Q: The target is a DUF370 domain-containing protein from Clostridia, possibly just one domain of it: MYLHIGNEMMVSLDELVMIIDMESSNYREATKEYLCYAAWDKRVVYVSDNTNNRSIIITKEKIFYSPISVDTLVKRAQM

The starting binder is a 124-residue nanobody: QVQLQQSGGGLVQAGGSLRLSCAASGRNFKNDNNGWFRQAPGKEREFVGGISGDIDTITYADSVRGRFTISRDDAKATVYLQMNSLKPEDTAVYYCATGYWIGFGGGAETITIWGQGTQVTVSS

A model of the two together, with the target as the first chain:
């Protein structure tokens, strides 16, 4: 079971840890720290160009910045 | 060709302050990730703090939170590390870094550029 996250990229639902709404911008402090560290640990994948990202998809191994909204991703994951 | 030039290190007594600078040539910092790291002799390089261009935030390691402040002057393409209330355990070579990507999706490449390093020595 896979979730389509844009640009023909997919993540396994079994690997999915969380999805963050970038449009809300109310990250918890621990989340901010985790994302900042991850950028330097080569675990970040940009699904499209970074000017229009709407969601952050955290999996066990990678963090994806995606242009697809959290609402759309949640609907896809529930199907 | 992106290069980072560091300055501002040196010797200071405990409780003192230093300001490190990291100036870029060949690139503006717009939307880049900016980081400060340090490495003491015999230890692994550790993250001190940084600016995330991805989520527009500044984060600090617990060991320096409240004592160090990161700022950026985009017009000068320079990132600063203001170090206050310095302790002997802050002694290290400090490195700045900028991170950005080229491309996207499966073809994306993350590029990291490091400064040359500057020694900070805090005497008791």
């Amino acid at each position: 079971m896979y979730l389509h996250i844009g640009n023909e990229m997919m993540v396994s639902l079994d690997e999915l840890v969380m999805i963050i709404d970038m449009e809300s911008s109310n990250y918890r402090e621990a989340t901010k720290e985790y994302l900042c560290y991850a950028a330097w640990d080569k675990r970040v994948v940009y699904v499209s160009d970074n000017t229009n990202n709407r969601s952050i998809i955290i999996t066990k191994e990678k963090i994806f910045y995606s242009p697809i909204s959290v609402d759309t991703l949640v609907k896809r994951a529930q199907m | 060709q992106v290069q980072l030039q560091q300055s501002g290190g040196g010797l200071v007594q405990a409780g003192g302050s230093l300001r490190l600078s990291c100036a870029a040539s060949g690139r503006n910092f717009k939307n880049d990730n900016n980081g400060w790291f340090r490495q003491a002799p015999g230890k692994e390089r550790e993250f001190v703090g940084g600016i995330s261009g991805d989520i527009d935030t500044i984060t600090y390691a617990d060991s320096v939170r409240g004592r160090f402040t990161i700022s950026r002057d985009d017009a000068k393409a320079t990132v600063y590390l203001q170090m206050n209330s310095l302790k002997p355990e802050d002694t290290a070579v400090y490195y700045c870094a900028t991170g950005y990507w080229i491309g996207f999706g499966g073809g994306a490449e993350t590029i990291t550029i490091w400064g040359q390093g500057t020694q900070v020595t805090v005497s008791s």

Where do they meet?

A: On a target helix carrying Lys32, Glu33, Cys36 and Trp40, and a strand carrying Tyr46. The binder's framework residues Phe37 and Phe47 lie against Trp40, while its CDR2 and CDR3 loops reach Tyr46. Numbering is sequential along each chain, with no antibody scheme. All structures and binding outcomes here are computed, and none is measured.

Q: Binder Gly105 in CDR3 makes a backbone hydrogen bond with target Tyr46, and Gly106 grazes target Met9. How does G105Y+G106S look for binding?

A: Poor; predicted binding deteriorates sharply. The design has no reliable pose. The loop may need a backbone shape that glycine adopts more easily than other residues.

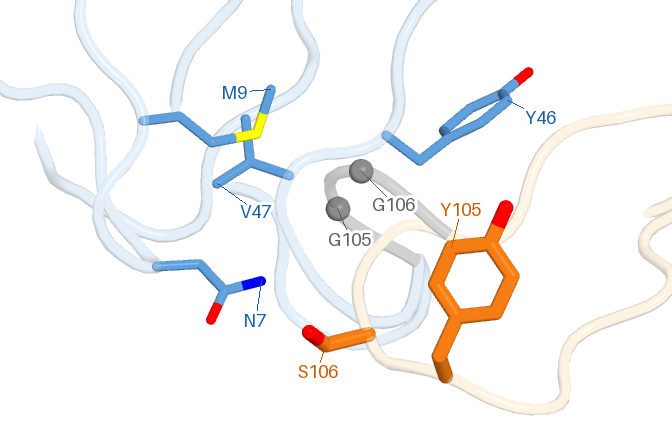
G105Y+G106S overlaid on the baseline pose near target Met9 and Tyr46, with old side chains gray, new ones orange and target residues blue. These views use one predicted model apiece and draw its polar contacts as dashes; the description keeps to bonds found in a majority of the models.

Q: Binder Asn34 in CDR1 brushes target Trp40. Asp54 in CDR2 hydrogen-bonds to target Tyr46 and rests against it and Tyr65. Should I expect N34S+D54N to leave binding intact, or change it?

A: Change it, much for the worse, in the prediction. No dependable pose emerges. Asparagine keeps aspartate's size but loses its charge, which may matter, though N34S could also be responsible.

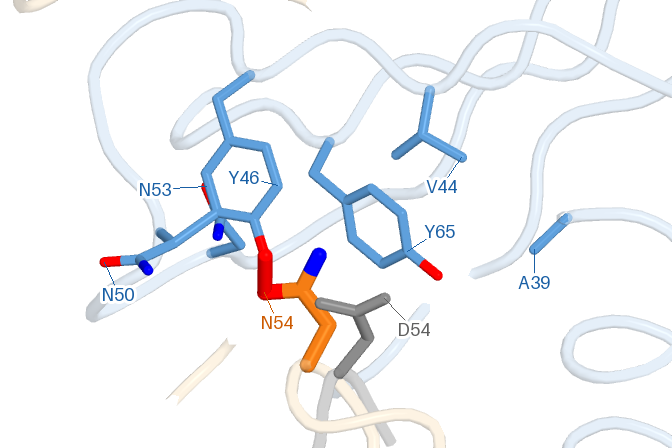
D54N near target Tyr46 and Tyr65.

Q: At those same positions, does N34G+D54L bind more tightly than the baseline, the best design so far?

A: No, it is predicted to bind far less tightly, and its placement is uncertain. Leucine cannot supply aspartate's hydrogen bond, and glycine may loosen CDR1.

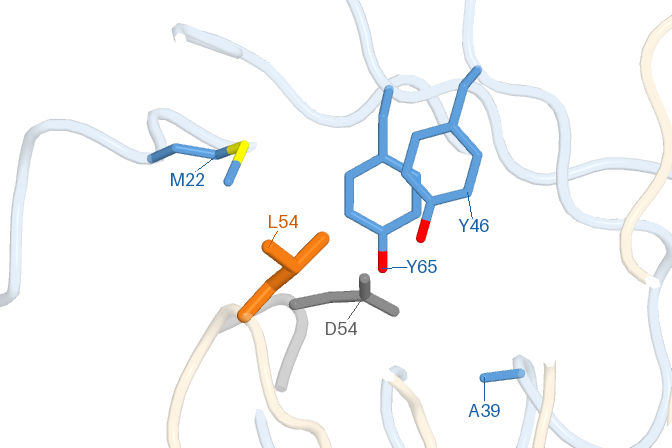
D54L beside target Met22, Tyr46 and Tyr65.

Q: Binder Thr59 in CDR2 meets target Glu33 and Cys36, and Ala97 in CDR3 meets target Trp40. What would you expect from T59I+A97G?

A: Expect much weaker binding, with no trustworthy pose. Isoleucine removes a hydroxyl beside a charged residue, and glycine removes a methyl beside the tryptophan. Either could be costly.

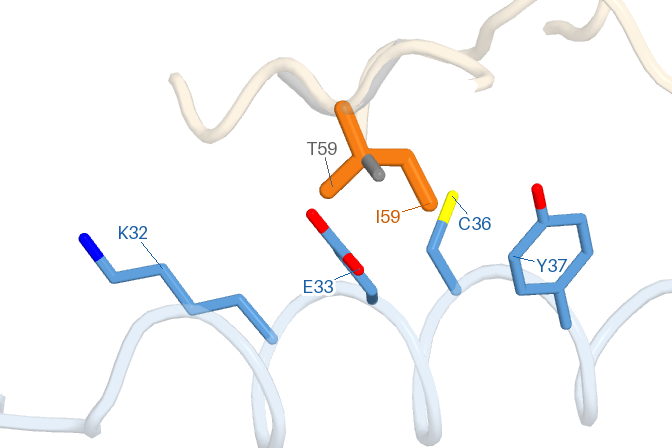
T59I superimposed on the baseline pose by target Glu33 and Cys36.

Q: Binder Gly105 bonds to the backbone of target Tyr46, and Thr110 in CDR3 skims target Val44. Would you call G105N+T110I a stronger or weaker binder?

A: Far weaker, as modelled. The binder finds no settled position, perhaps again because Gly105 is replaced.

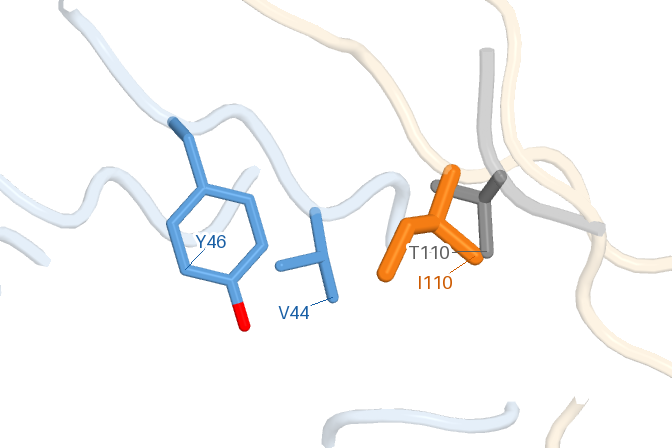
T110I near target Val44 and Tyr46.

Q: Take binder Asn34, at the edge of target Trp40, together with Gly105 at target Tyr46. Tell me what N34T+G105T does to affinity.

A: It lowers predicted affinity greatly and leaves the pose unresolved. Branched threonine restricts the backbone, which fits a need for glycine at 105 without proving it.

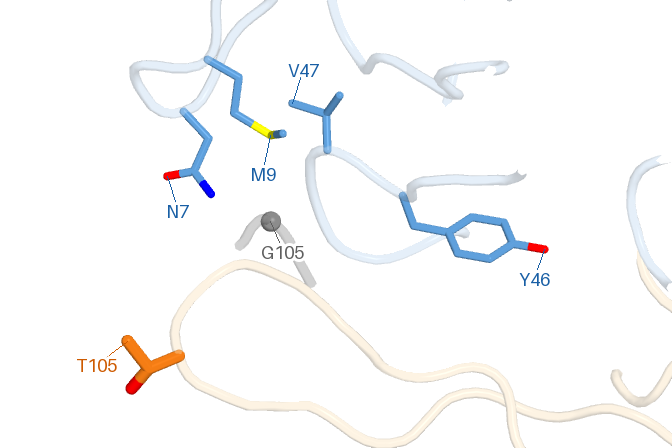
G105T laid onto the baseline pose near target Tyr46 and Val47.

Q: Binder Asn33 in CDR1 lies against target Trp40, and Ala108 in CDR3 just reaches target Tyr46. How does N33M+A108L look?

A: Poor; computed binding falls steeply. With no credible pose, there are no contacts to explain why.

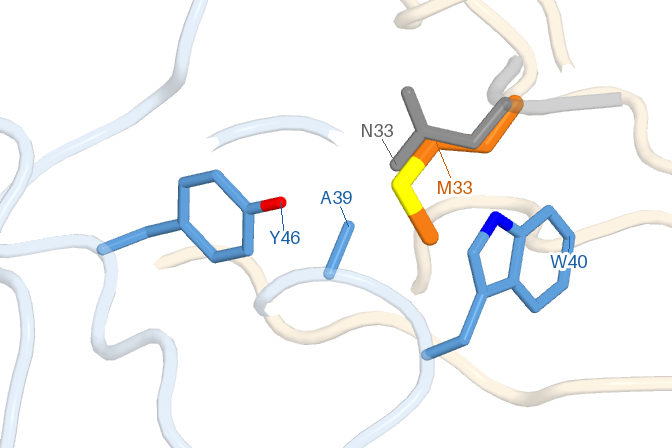
N33M overlaid on the baseline pose beside target Ala39, Trp40 and Tyr46.

Q: Binder Asp54 bonds to target Tyr46, while Gly99 in CDR3 hardly meets target Trp40. Should I expect D54F+G99W to leave binding intact?

A: Expect a large change for the worse. No clear pose forms. Two bulky rings may crowd the site, and phenylalanine cannot keep the side-chain hydrogen bond.

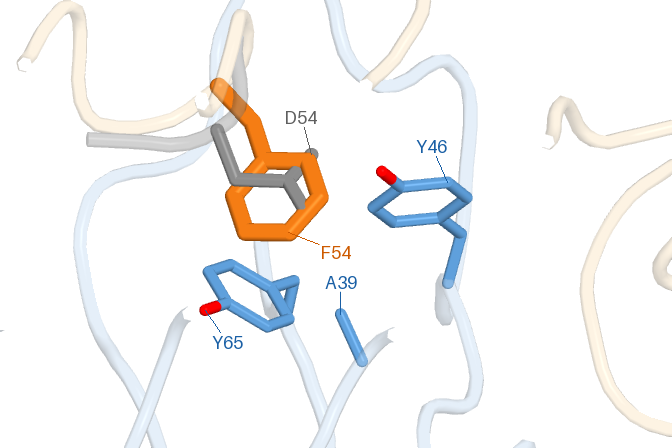
D54F near target Ala39, Tyr46 and Tyr65.

Q: Binder Trp101 in CDR3 leans on target Tyr46, which Ala108 only grazes. Does W101L+A108M bind more tightly than the baseline?

A: No, less tightly, by prediction. Leu101 still meets target Tyr46, and Met108 makes a backbone hydrogen bond with it while contacting both it and target Asp49. Binder Asp54 gains a hydrogen bond to target Tyr65, and binder Asp62 no longer sits near the like charge of target Glu33. These apparent gains don't explain the decline; losing tryptophan's broad ring may outweigh them.

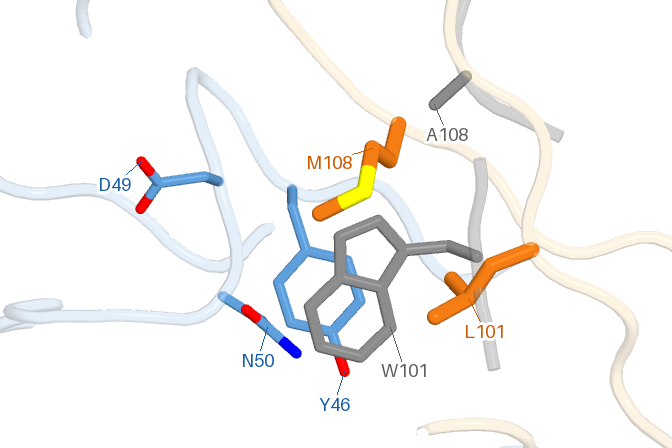
W101L+A108M around target Tyr46, Asp49 and Asn50.

Q: Binder Gly35 in CDR1 lightly touches target Trp40, and Thr59 sits on target Glu33 and Cys36. What would you expect from G35N+T59V?

A: Much weaker binding is expected, and the pose is unreliable. Valine resembles threonine without the hydroxyl, so that group may matter, or position 35 may lack room for a side chain.

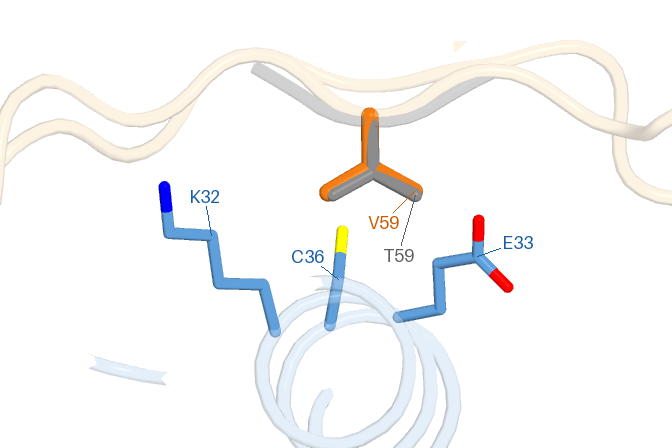
T59V placed on the baseline pose by target Lys32, Glu33 and Cys36.

Q: Binder Gly99 brushes target Trp40, and Gly107, also in CDR3, has no lasting target contact. Would G99L+G107H be stronger or weaker?

A: Stronger, in the prediction, so it becomes the baseline. Leu99 now nestles against target Trp40, while His107 makes no steady contact. Leucine plausibly fills space beside the ring, although the two effects aren't separated.

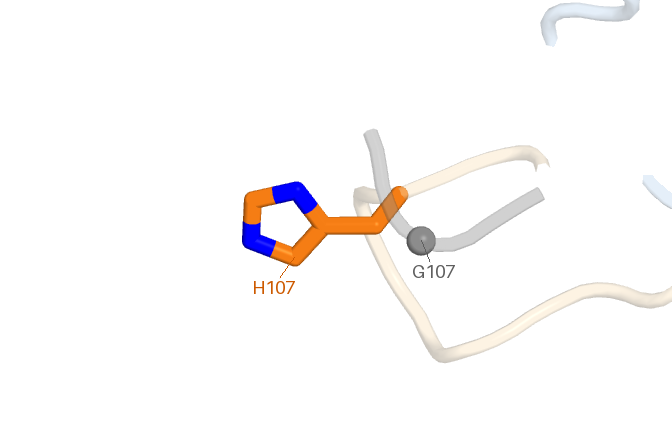
G107H, with no target residue close enough to be drawn.

Q: Binder Asn33 and Leu99 both contact target Trp40, and Asn33 now hydrogen-bonds to target Tyr46. Tell me what N33D+L99V does to affinity.

A: It lowers modelled affinity severely, with no convincing pose. A charge beside the tryptophan may be unwelcome, and valine may fall short of leucine's reach.

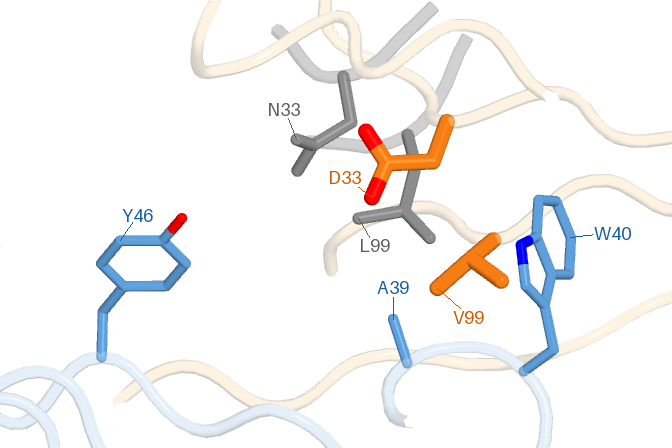
N33D+L99V beside target Ala39, Trp40 and Tyr46.

Q: Binder Ile55 in CDR2 touches target Tyr27, Lys32 and Leu35, and Thr110 now rests on target Tyr46. How does I55V+T110S look?

A: Promising: predicted binding improves, and both mutations carry forward. Val55 keeps target Lys32 and Leu35, while Ser110 hydrogen-bonds to the backbone of target Val44 through both its backbone and its hydroxyl. Binder Ser52 and Trp101 gain contacts with target Cys36 and Val44 respectively, and binder Thr57 hydrogen-bonds to target Glu29. The smaller side chains may let both loops settle closer.

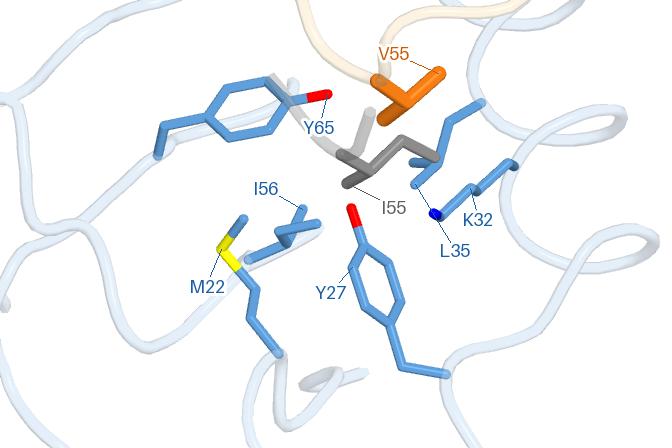
I55V among target Tyr27, Lys32 and Leu35.

Q: Binder Ser110 has those bonds to target Val44, and Asp54 still engages target Tyr46 and Tyr65. Should I expect D54I+S110G to preserve binding or change it?

A: Change it, with a large predicted loss. Ile54 touches both tyrosines without the hydrogen bond, and Gly110 keeps only the backbone bond. Binder Glu109 loses a salt bridge to target Lys62, though binder Asn33 regains contact with target Trp40. Packing seems unable to make up for the missing polar interactions.

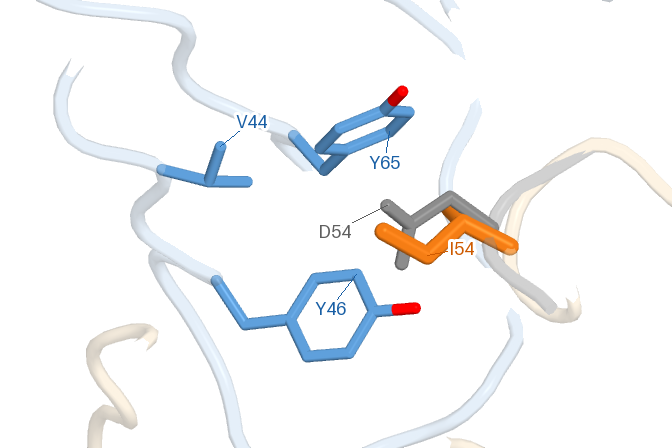
D54I near target Val44, Tyr46 and Tyr65.

Q: With binder Asp54 bonded to target Tyr46 and Leu99 against target Trp40, does D54E+L99F bind more tightly than the baseline?

A: No, far less tightly, as computed, and no firm pose results. Glutamate keeps the charge but adds length, so exact reach may matter at 54. Alternatively, phenylalanine may fit poorly at 99.

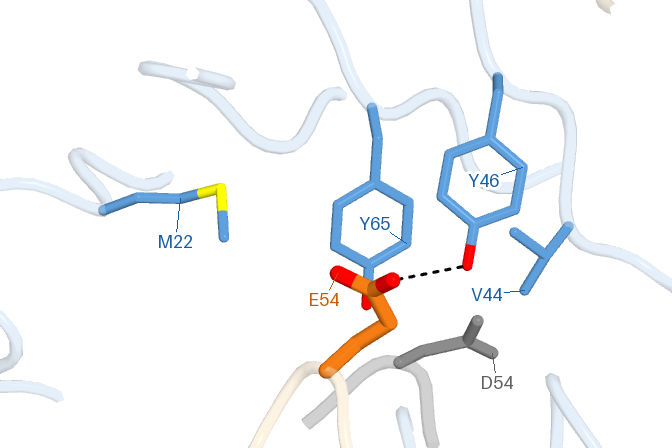
D54E beside target Tyr46 and Tyr65.

Q: Binder Val55 contacts target Lys32 and Leu35, and His107 now lies against target Met9 and Val47. What would you expect from V55Y+H107W?

A: Expect far weaker binding. The binder cannot be placed reliably; one or both larger rings probably exceed the available space.

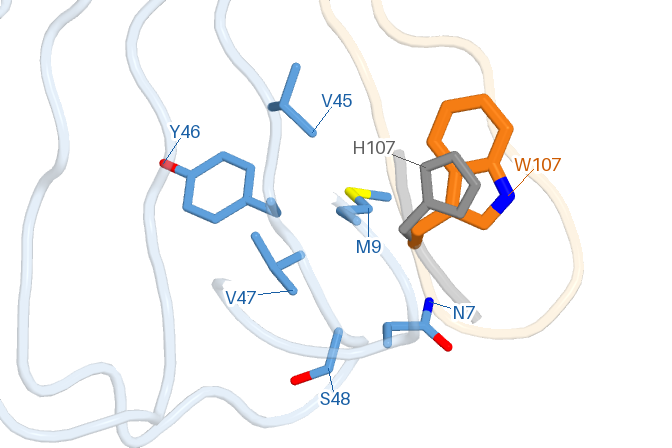
H107W near target Met9, Val45 and Val47.

Q: Binder Ala108 now shares a backbone hydrogen bond with target Tyr46, and Ile111 in CDR3 has no stable target contact. Would A108Y+I111E be stronger or weaker?

A: Stronger by prediction, making it the new baseline. Tyr108 keeps the backbone bond and spreads over target Tyr46, Ser48 and Asp49, while Glu111 only skims target Lys42. Binder Phe29 and Lys30 also reach target Tyr46, although binder Glu109 loses salt bridges to target Arg43 and Lys62. Broader packing around Tyr46 is a plausible reason, but neither mutation is isolated.

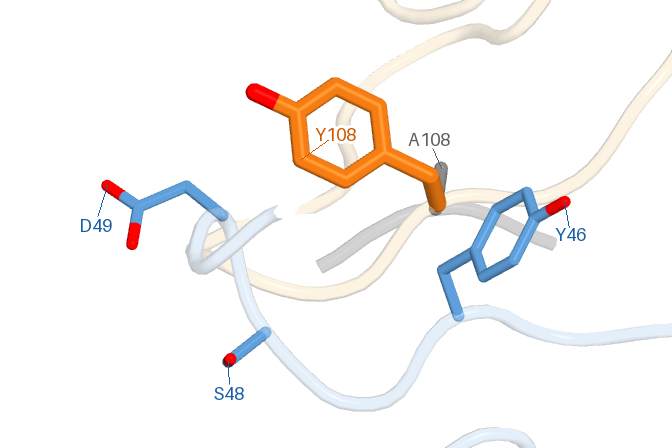
A108Y beside target Tyr46, Ser48 and Asp49.

Q: Binder Phe29 in CDR1 touches target Tyr46 and Asp49, and Leu99 touches target Ala39 and Trp40. Tell me what F29R+L99Y does to affinity.

A: It lowers predicted affinity. Arg29 forms a salt bridge with target Asp49. Tyr99 hydrogen-bonds to the backbone of target Ala39 and contacts target Trp40 and Val44. Binder Val55 reaches target Tyr65, and binder Glu109 regains its bridge to target Lys62. But binder positions 29 and 30 both stop packing against target Tyr46, which may cost more than the new contacts return.

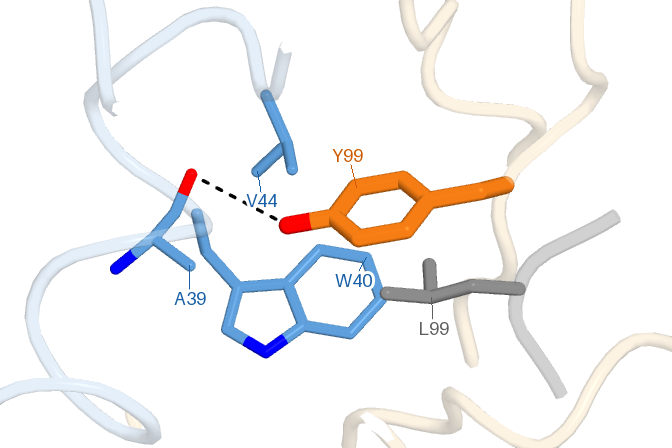
L99Y near target Ala39, Trp40 and Val44.

Q: Which design comes out best overall?

A: The one carrying I55V+G99L+G107H+A108Y+T110S+I111E, with a confidently modelled interface and far better predicted binding than the start: QVQLQQSGGGLVQAGGSLRLSCAASGRNFKNDNNGWFRQAPGKEREFVGGISGDVDTITYADSVRGRFTISRDDAKATVYLQMNSLKPEDTAVYYCATLYWIGFGGHYESETIWGQGTQVTVSS

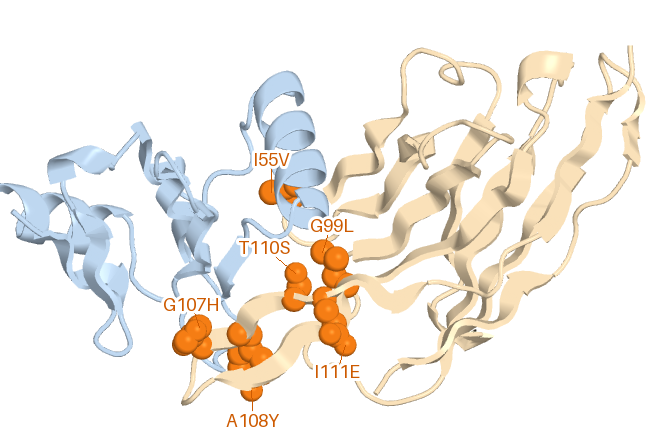
The whole final complex, with the target pale blue, the binder pale orange and side chains that differ from the start as orange spheres.

Q: What does this target want from a binder?

A: The predictions favor covering two target rings. Trp40 takes mostly nonpolar packing from binder Phe37, Phe47, Ala97, Leu99 and Thr112. Tyr46 takes packing from binder Lys30 and the aromatic Phe29, Trp101 and Tyr108, plus hydrogen bonds from Asp54 and the Tyr108 backbone. Nearby, binder His107 covers target Met9, Val45 and Val47. Along the helix, compact binder residues Val55, Thr57 and Thr59 are favored, with binder Arg65 pairing with target Glu33.

In the binder, the predictions favor a short acidic side chain at 54, leucine at 99 and glycine at 105. They disfavor designs with aromatics at 55 or 99, tryptophan at 107, no hydroxyl at 59 or 110, or no ring at 29 or 101. Because every design changes two residues at once, each of these preferences is an inference.